Ranking mutations in a minibinder against a DsrE family protein

The target is a DsrE family protein: MSHPSPKTLVVIQTDPTKSHRAVEALRIALGLGSHNEGQDISIVLCGRAPHLLADDTDAIVDGDILEKHLPVFLEWGTPFFIATDADLPHHFLADIVTKPITPAEIGAALDAADRVLVFP

We start from this 64-residue minibinder: NPNKDVIVITEVEFRPKIVGDKFIVEFFVKFTDPHGKPMRIKGFVVEKDGKVIEVGAKFEEIKQ

Modelled complex:
């Protein structure tokens, strides 16, 4: 048993170097997580979305906005679930909590969640 | 599986505003639930001195 079971599952598939949608997804996730300091949400990063957590944000669309929002997730201690087949940055930002999640575990998390938001 | 809301997000409306020394961004995501009911996510992020100090969101039914 290693999949999350949240009220809201946020799945981000967006390439943050190509689209502002990835940073938007984190902004929305931040708002949705406010109730219990992130305990009611889980965030899964697929495809190139793990680049949101890169230690260098120069290539990220709306990277300045991202830099303001990520610290709140750090304060909450929010784990970011990283799909095992995802494209990863060279280095993750320090102090970010990441956990691997397989496609099978993602499927289980989708089934368990009350709500699923997908950012393609 | 069950009657969960699965929402594919393709458009988000953001409404920025300044209130005193705070920068507030409201956001709205409209969707239709599995029963055909119009719904939205309504939320906000509040910044002061370049830092996020408050956030919130909720799901709500859109009335007529």
């Amino acid at each position: 048993m290693s999949h999350p079971s949240p009220k809201t599952l946020v799945v981000i598939q967006t390439d943050p170097t190509k689209s502002h949608r990835a940073v938007e997804a984190l902004r929305i996730a931040l708002g949705l997580g406010s109730h219990n300091e992130g305990q009611d949400i889980s965030i899964v990063l697929c495809g190139r979305a793990p680049h949101l957590l890169a230690d260098d944000t120069d290539a990220i669309v709306d990277g300045d906005i991202l830099e303001k929002h990520l610290p709140v997730f750090l304060e909450w201690g929010t784990p970011f679930f990283i799909a095992t087949d995802a494209d990863l940055p060279h280095h993750f930002l320090a102090d970010i909590v990441t956990k691997p999640i397989t496609p099978a575990e993602i499927g289980a998390a989708l089934d368990a969640a009350d709500r699923v938001l997908v950012f393609p | 599986n069950p009657n969960k809301d699965v929402i594919v997000i393709t458009e988000v409306e953001f409404r920025p505003k300044i209130v005193g020394d705070k920068f507030i961004v409201e956001f709205f995501v409209k969707f239709t639930d599995p029963h055909g009911k119009p719904m939205r996510i309504k939320g906000f992020v509040v910044e002061k001195d370049g830092k996020v100090i408050e956030v919130g969101a909720k799901f709500e039914e859109i009335k007529q």

All structures and outcomes here are computed predictions, and none has been confirmed by experiment.

1. Our first candidate carries V52E, in the binder's fifth strand, where valine rests against the target's H69 and V72. The resulting complex is predicted to be about as tight as that of the starting design, which remains the running best. The glutamate trades V72 for target K68 and hydrogen-bonds to H69, so polar contact may make up for lost hydrophobic packing.

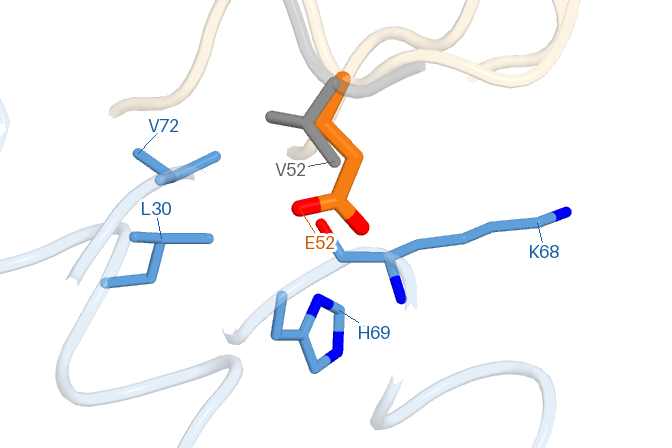
V52E beside target K68, H69 and V72, with the old side chain in gray, the new one in orange and target residues in blue. Here and below, any dashes link polar atoms that lie close in one sampled model; the discussion ignores those that don't recur across predictions.

2. Next is E47P, in the fourth strand, where glutamate forms a salt bridge with target K68. Predicted affinity is reduced, and we keep the glutamate. Proline makes no lasting contact with the target. Losing the charge pair probably matters, though proline also suits strands poorly, and this candidate cannot separate the two effects.

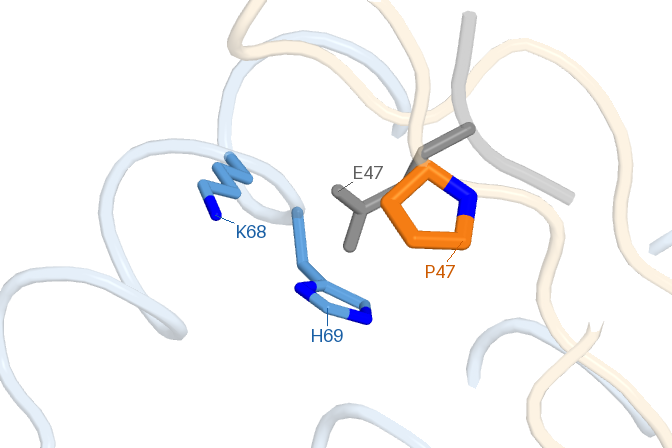
E47P, shown with target K68 and H69.

3. E11Q changes a loop residue that only grazes target R21. This binder is predicted to be a comparable hit to the running best, so we leave the mutation behind. Glutamine meets R21 just as lightly, suggesting that the negative charge contributes little.

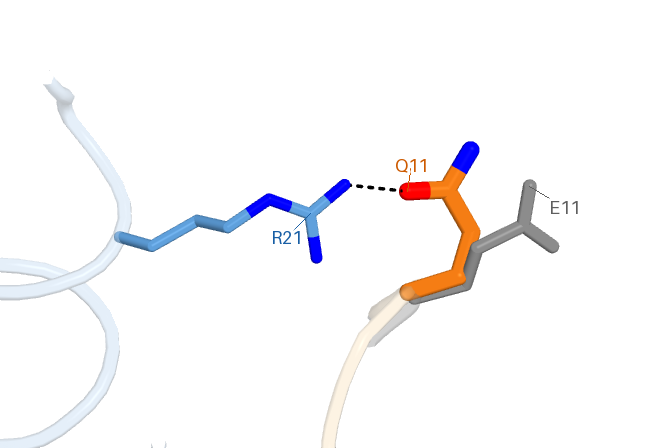
E11Q near target R21.

4. Now take F27S, in the third strand, where phenylalanine leans on target I28. Applied to the running best, it is modelled as binding-neutral and is not kept. Serine still touches I28 and hydrogen-bonds to target E24 and R27. Losses elsewhere may offset that, including the backbone hydrogen bond between binder A57 and target G31.

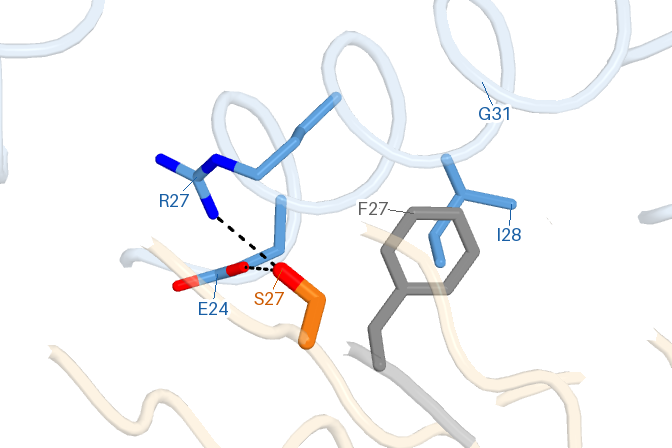
F27S among target E24, R27, I28 and G31.

5. I9Y takes us to the first strand, where isoleucine lies against target L117 and F119 and pairs its backbone with V118. Predicted affinity stays about where it was, and isoleucine remains. Tyrosine keeps the F119 and V118 contacts and gives up L117, while reaching target R21 and hydrogen-bonding to E24. That looks like an even exchange.

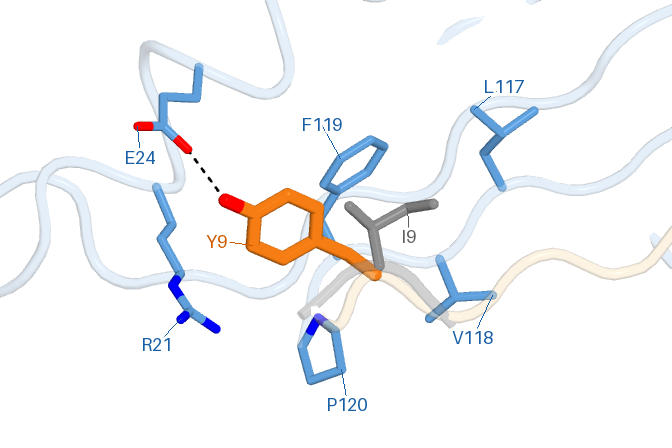
I9Y with target R21, E24, L117, V118 and F119.

6. N1V alters the binder's first residue, which only brushes target D111. The modelled complex is likely no different in strength from that of the running best, and we move on without it. Valine finds no stable partner on the target, so there seems little here for a hydrophobic group to gain.

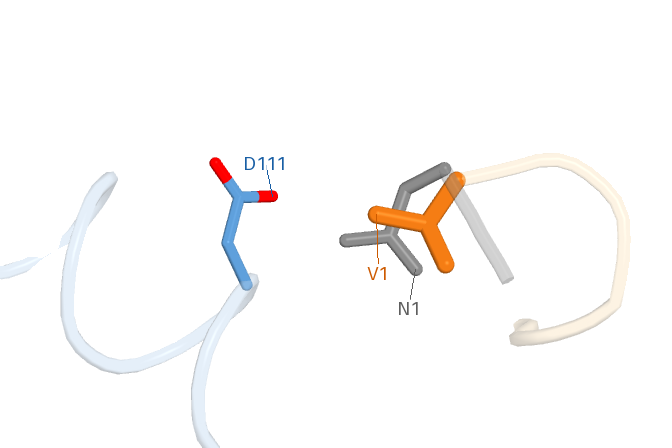
N1V near target D111.

7. Consider D5M, in the first strand. The aspartate sits against target R115, forms a salt bridge with it, and pairs its backbone with V116. Predicted affinity improves, making this the running best. Methionine loses the salt bridge but extends the backbone pairing to target D114, and binder K4 gains a hydrogen bond to the backbone of target A113. Better pairing at this end of the strand plausibly outweighs the lost charge pair.

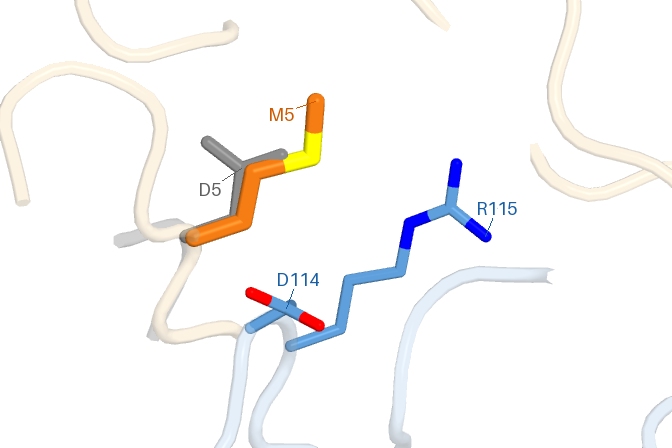
D5M beside target D114 and R115.

8. Next door, V6I enlarges a valine that contacts target V116. The candidate is predicted to bind comparably to the running best, so valine stays. Isoleucine touches the same residue, and its extra carbon apparently adds little.

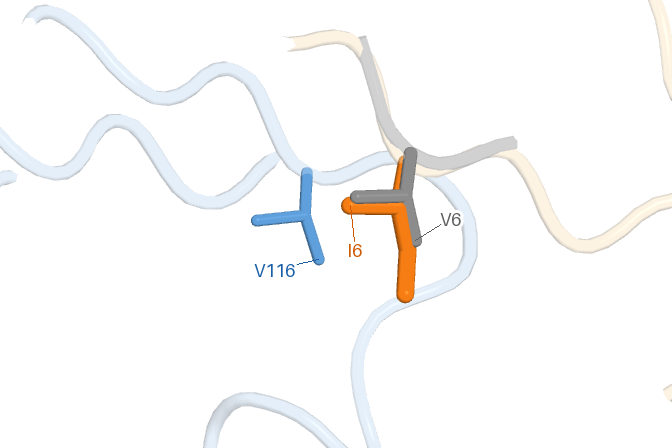
V6I alongside target V116.

9. F59E is in the fifth strand, where the aromatic ring lies against target L32 and R115. Applied to the running best, it is predicted to disfavor binding strongly, and we discard it. Glutamate makes a salt bridge with R115 but loses L32, while binder V45 and V52 lose touch with target H69. The likely lesson is that a charge pair cannot replace the ring's hydrophobic packing here.

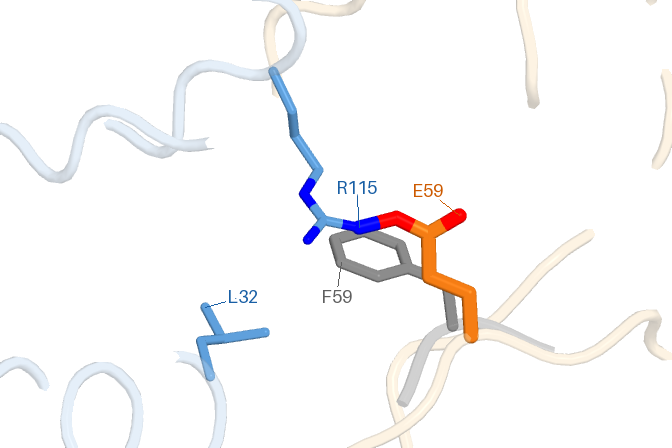
F59E with target L32 and R115.

10. I9V returns to the isoleucine that contacts target L117 and F119 and bonds to the backbone of V118. With this mutation, predicted affinity rises, and it joins D5M in the running best. Valine preserves all those interactions, so the contacts do not explain the gain. Perhaps the smaller branched side chain fits more comfortably.

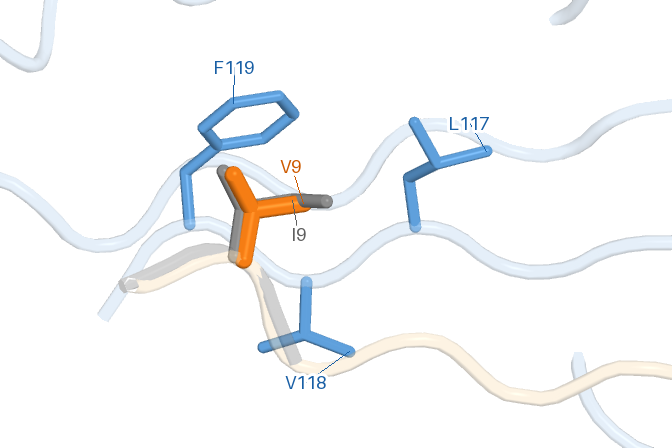
I9V beside target L117, V118 and F119.

11. G50W puts a large ring on a loop glycine that has only marginal contact with target K68. The complex is expected to be about as tight as with the running best, and glycine stays. Tryptophan hardly engages K68 either, so its bulk probably goes unused.

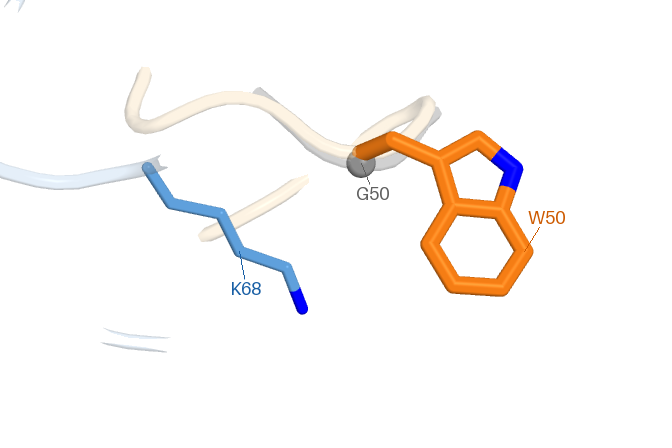
G50W near target K68.

12. I7W sits in the middle of the first strand, where isoleucine touches target L117 and shares backbone hydrogen bonds with V116 and V118. Predicted affinity is sharply reduced, so we keep isoleucine. Tryptophan retains those interactions and even reaches target R115, so lost contacts are not the explanation. One possibility is that the ring is too bulky to sit well where the strands meet.

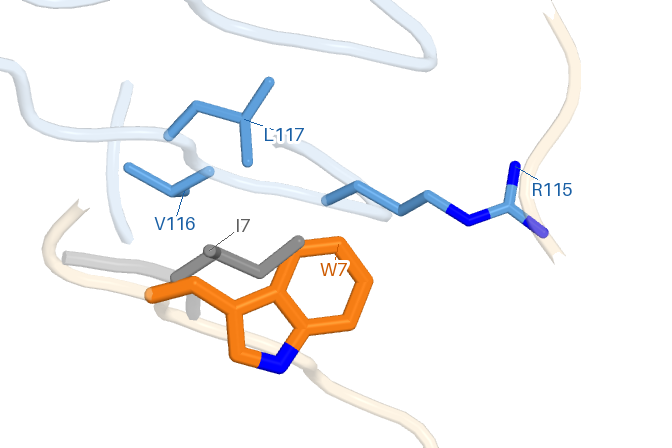
I7W with target R115, V116 and L117.

13. V9Q replaces the valine now lying against target L117 and F119 and paired with V118. This binder is a weaker predicted hit than the running best, and valine stays. Glutamine holds on to F119 and V118, but both it and binder I41 lose L117, and binder T10 loses its hydrogen bond to target R21. A polar group probably unsettles this hydrophobic cluster. Tyrosine also gives up L117, but makes new contacts of its own that may compensate.

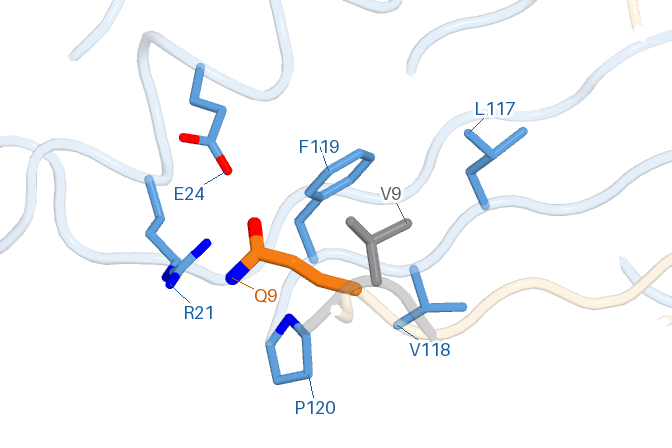
V9Q among target R21, E24, L117, V118 and F119.

14. F27L revisits the third-strand phenylalanine resting on target I28. In the running best, it is computed to be binding-neutral, and we do not adopt it. Leucine only skims target R27 and I28, while several other contacts shift. Taken with the serine result, this suggests that the ring is dispensable.

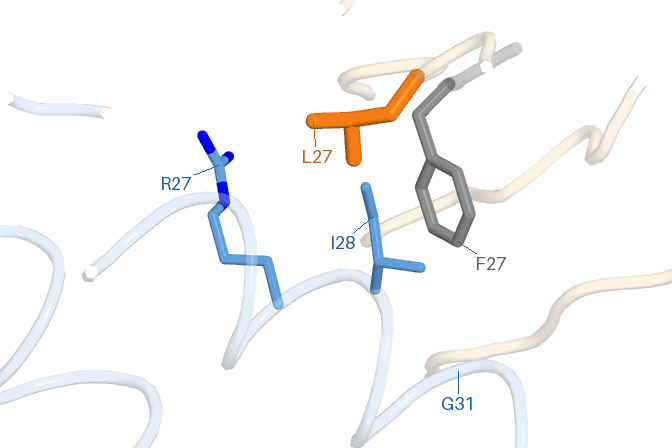
F27L beside target R27, I28 and G31.

15. E11Q comes up again, now alongside D5M and I9V, with the loop glutamate still at the fringe of target R21. Predicted affinity holds roughly steady, and the running best stands. Glutamine is just as peripheral, so this charge seems unimportant in either background.

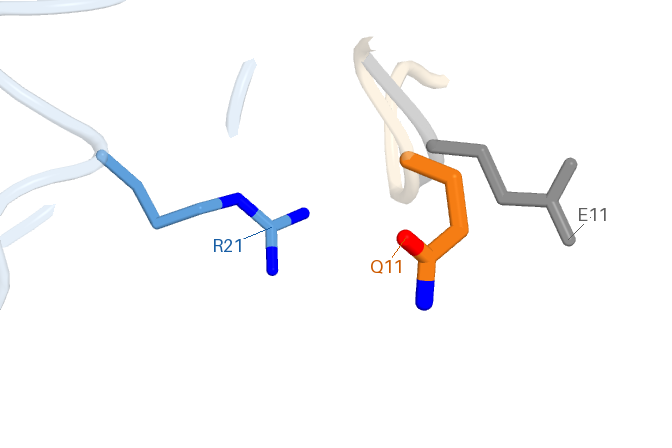
E11Q, shown with target R21.

16. F14Y adds a hydroxyl to a second-strand ring that lies against E24 and R27 on a target helix. The modelled complex is likely tighter than with the running best, and we carry the mutation forward. Tyrosine keeps that packing and hydrogen-bonds to both residues. These bonds probably account for the gain, even though binder V45 and V52 lose contact with target H69.

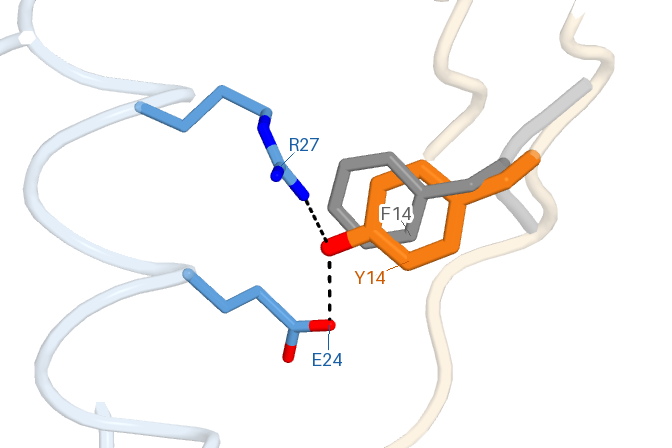
F14Y alongside target E24 and R27.

17. T10K changes a loop threonine whose backbone hydrogen-bonds to target R21. Predicted affinity is essentially unchanged, so threonine stays. Lysine makes the same bond, presumably because a backbone interaction depends little on the side chain.

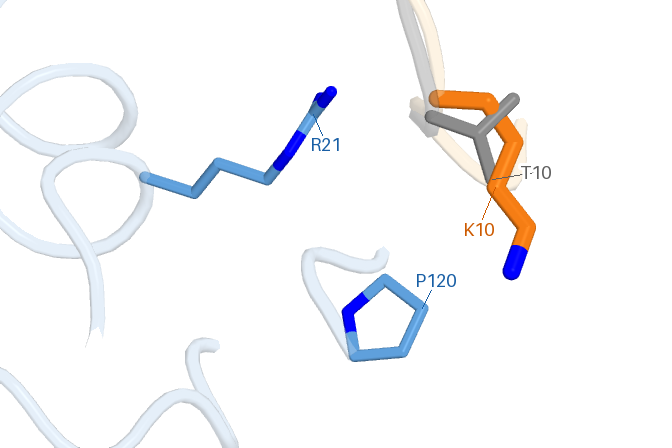
T10K with target R21 and P120.

The best design overall combines D5M, I9V and F14Y. Its interface is modelled with confidence, and its predicted binding is far better than that of the starting design.

Here is its sequence: NPNKMVIVVTEVEYRPKIVGDKFIVEFFVKFTDPHGKPMRIKGFVVEKDGKVIEVGAKFEEIKQ

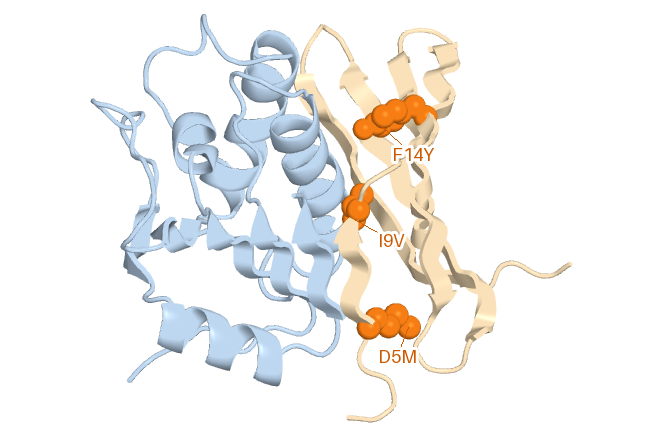
The whole final complex, with the target in pale blue, the binder in pale orange and the side chains that differ from the start as orange spheres.

So what does this target want from a binder? The predictions favor a first strand whose positions 5, 7 and 9 pair backbone to backbone with target D114, V116 and V118. Along it they prefer methionine to aspartate at 5, and compact, branched hydrophobic residues against target L117 and F119: isoleucine at 7 and valine at 9. Facing the target's helices, they favor tyrosine at binder position 14 to pack and hydrogen-bond with target E24 and R27, phenylalanine at 59 to cover target L32, and glutamate at 47 to pair with target K68.

The mutations tried at binder positions 1, 6, 10, 11, 27, 50 and 52 make little predicted difference. The predictions argue against glutamine at 9 and proline at 47, and most strongly against bulky tryptophan at 7 or trading the ring at 59 for a negative charge.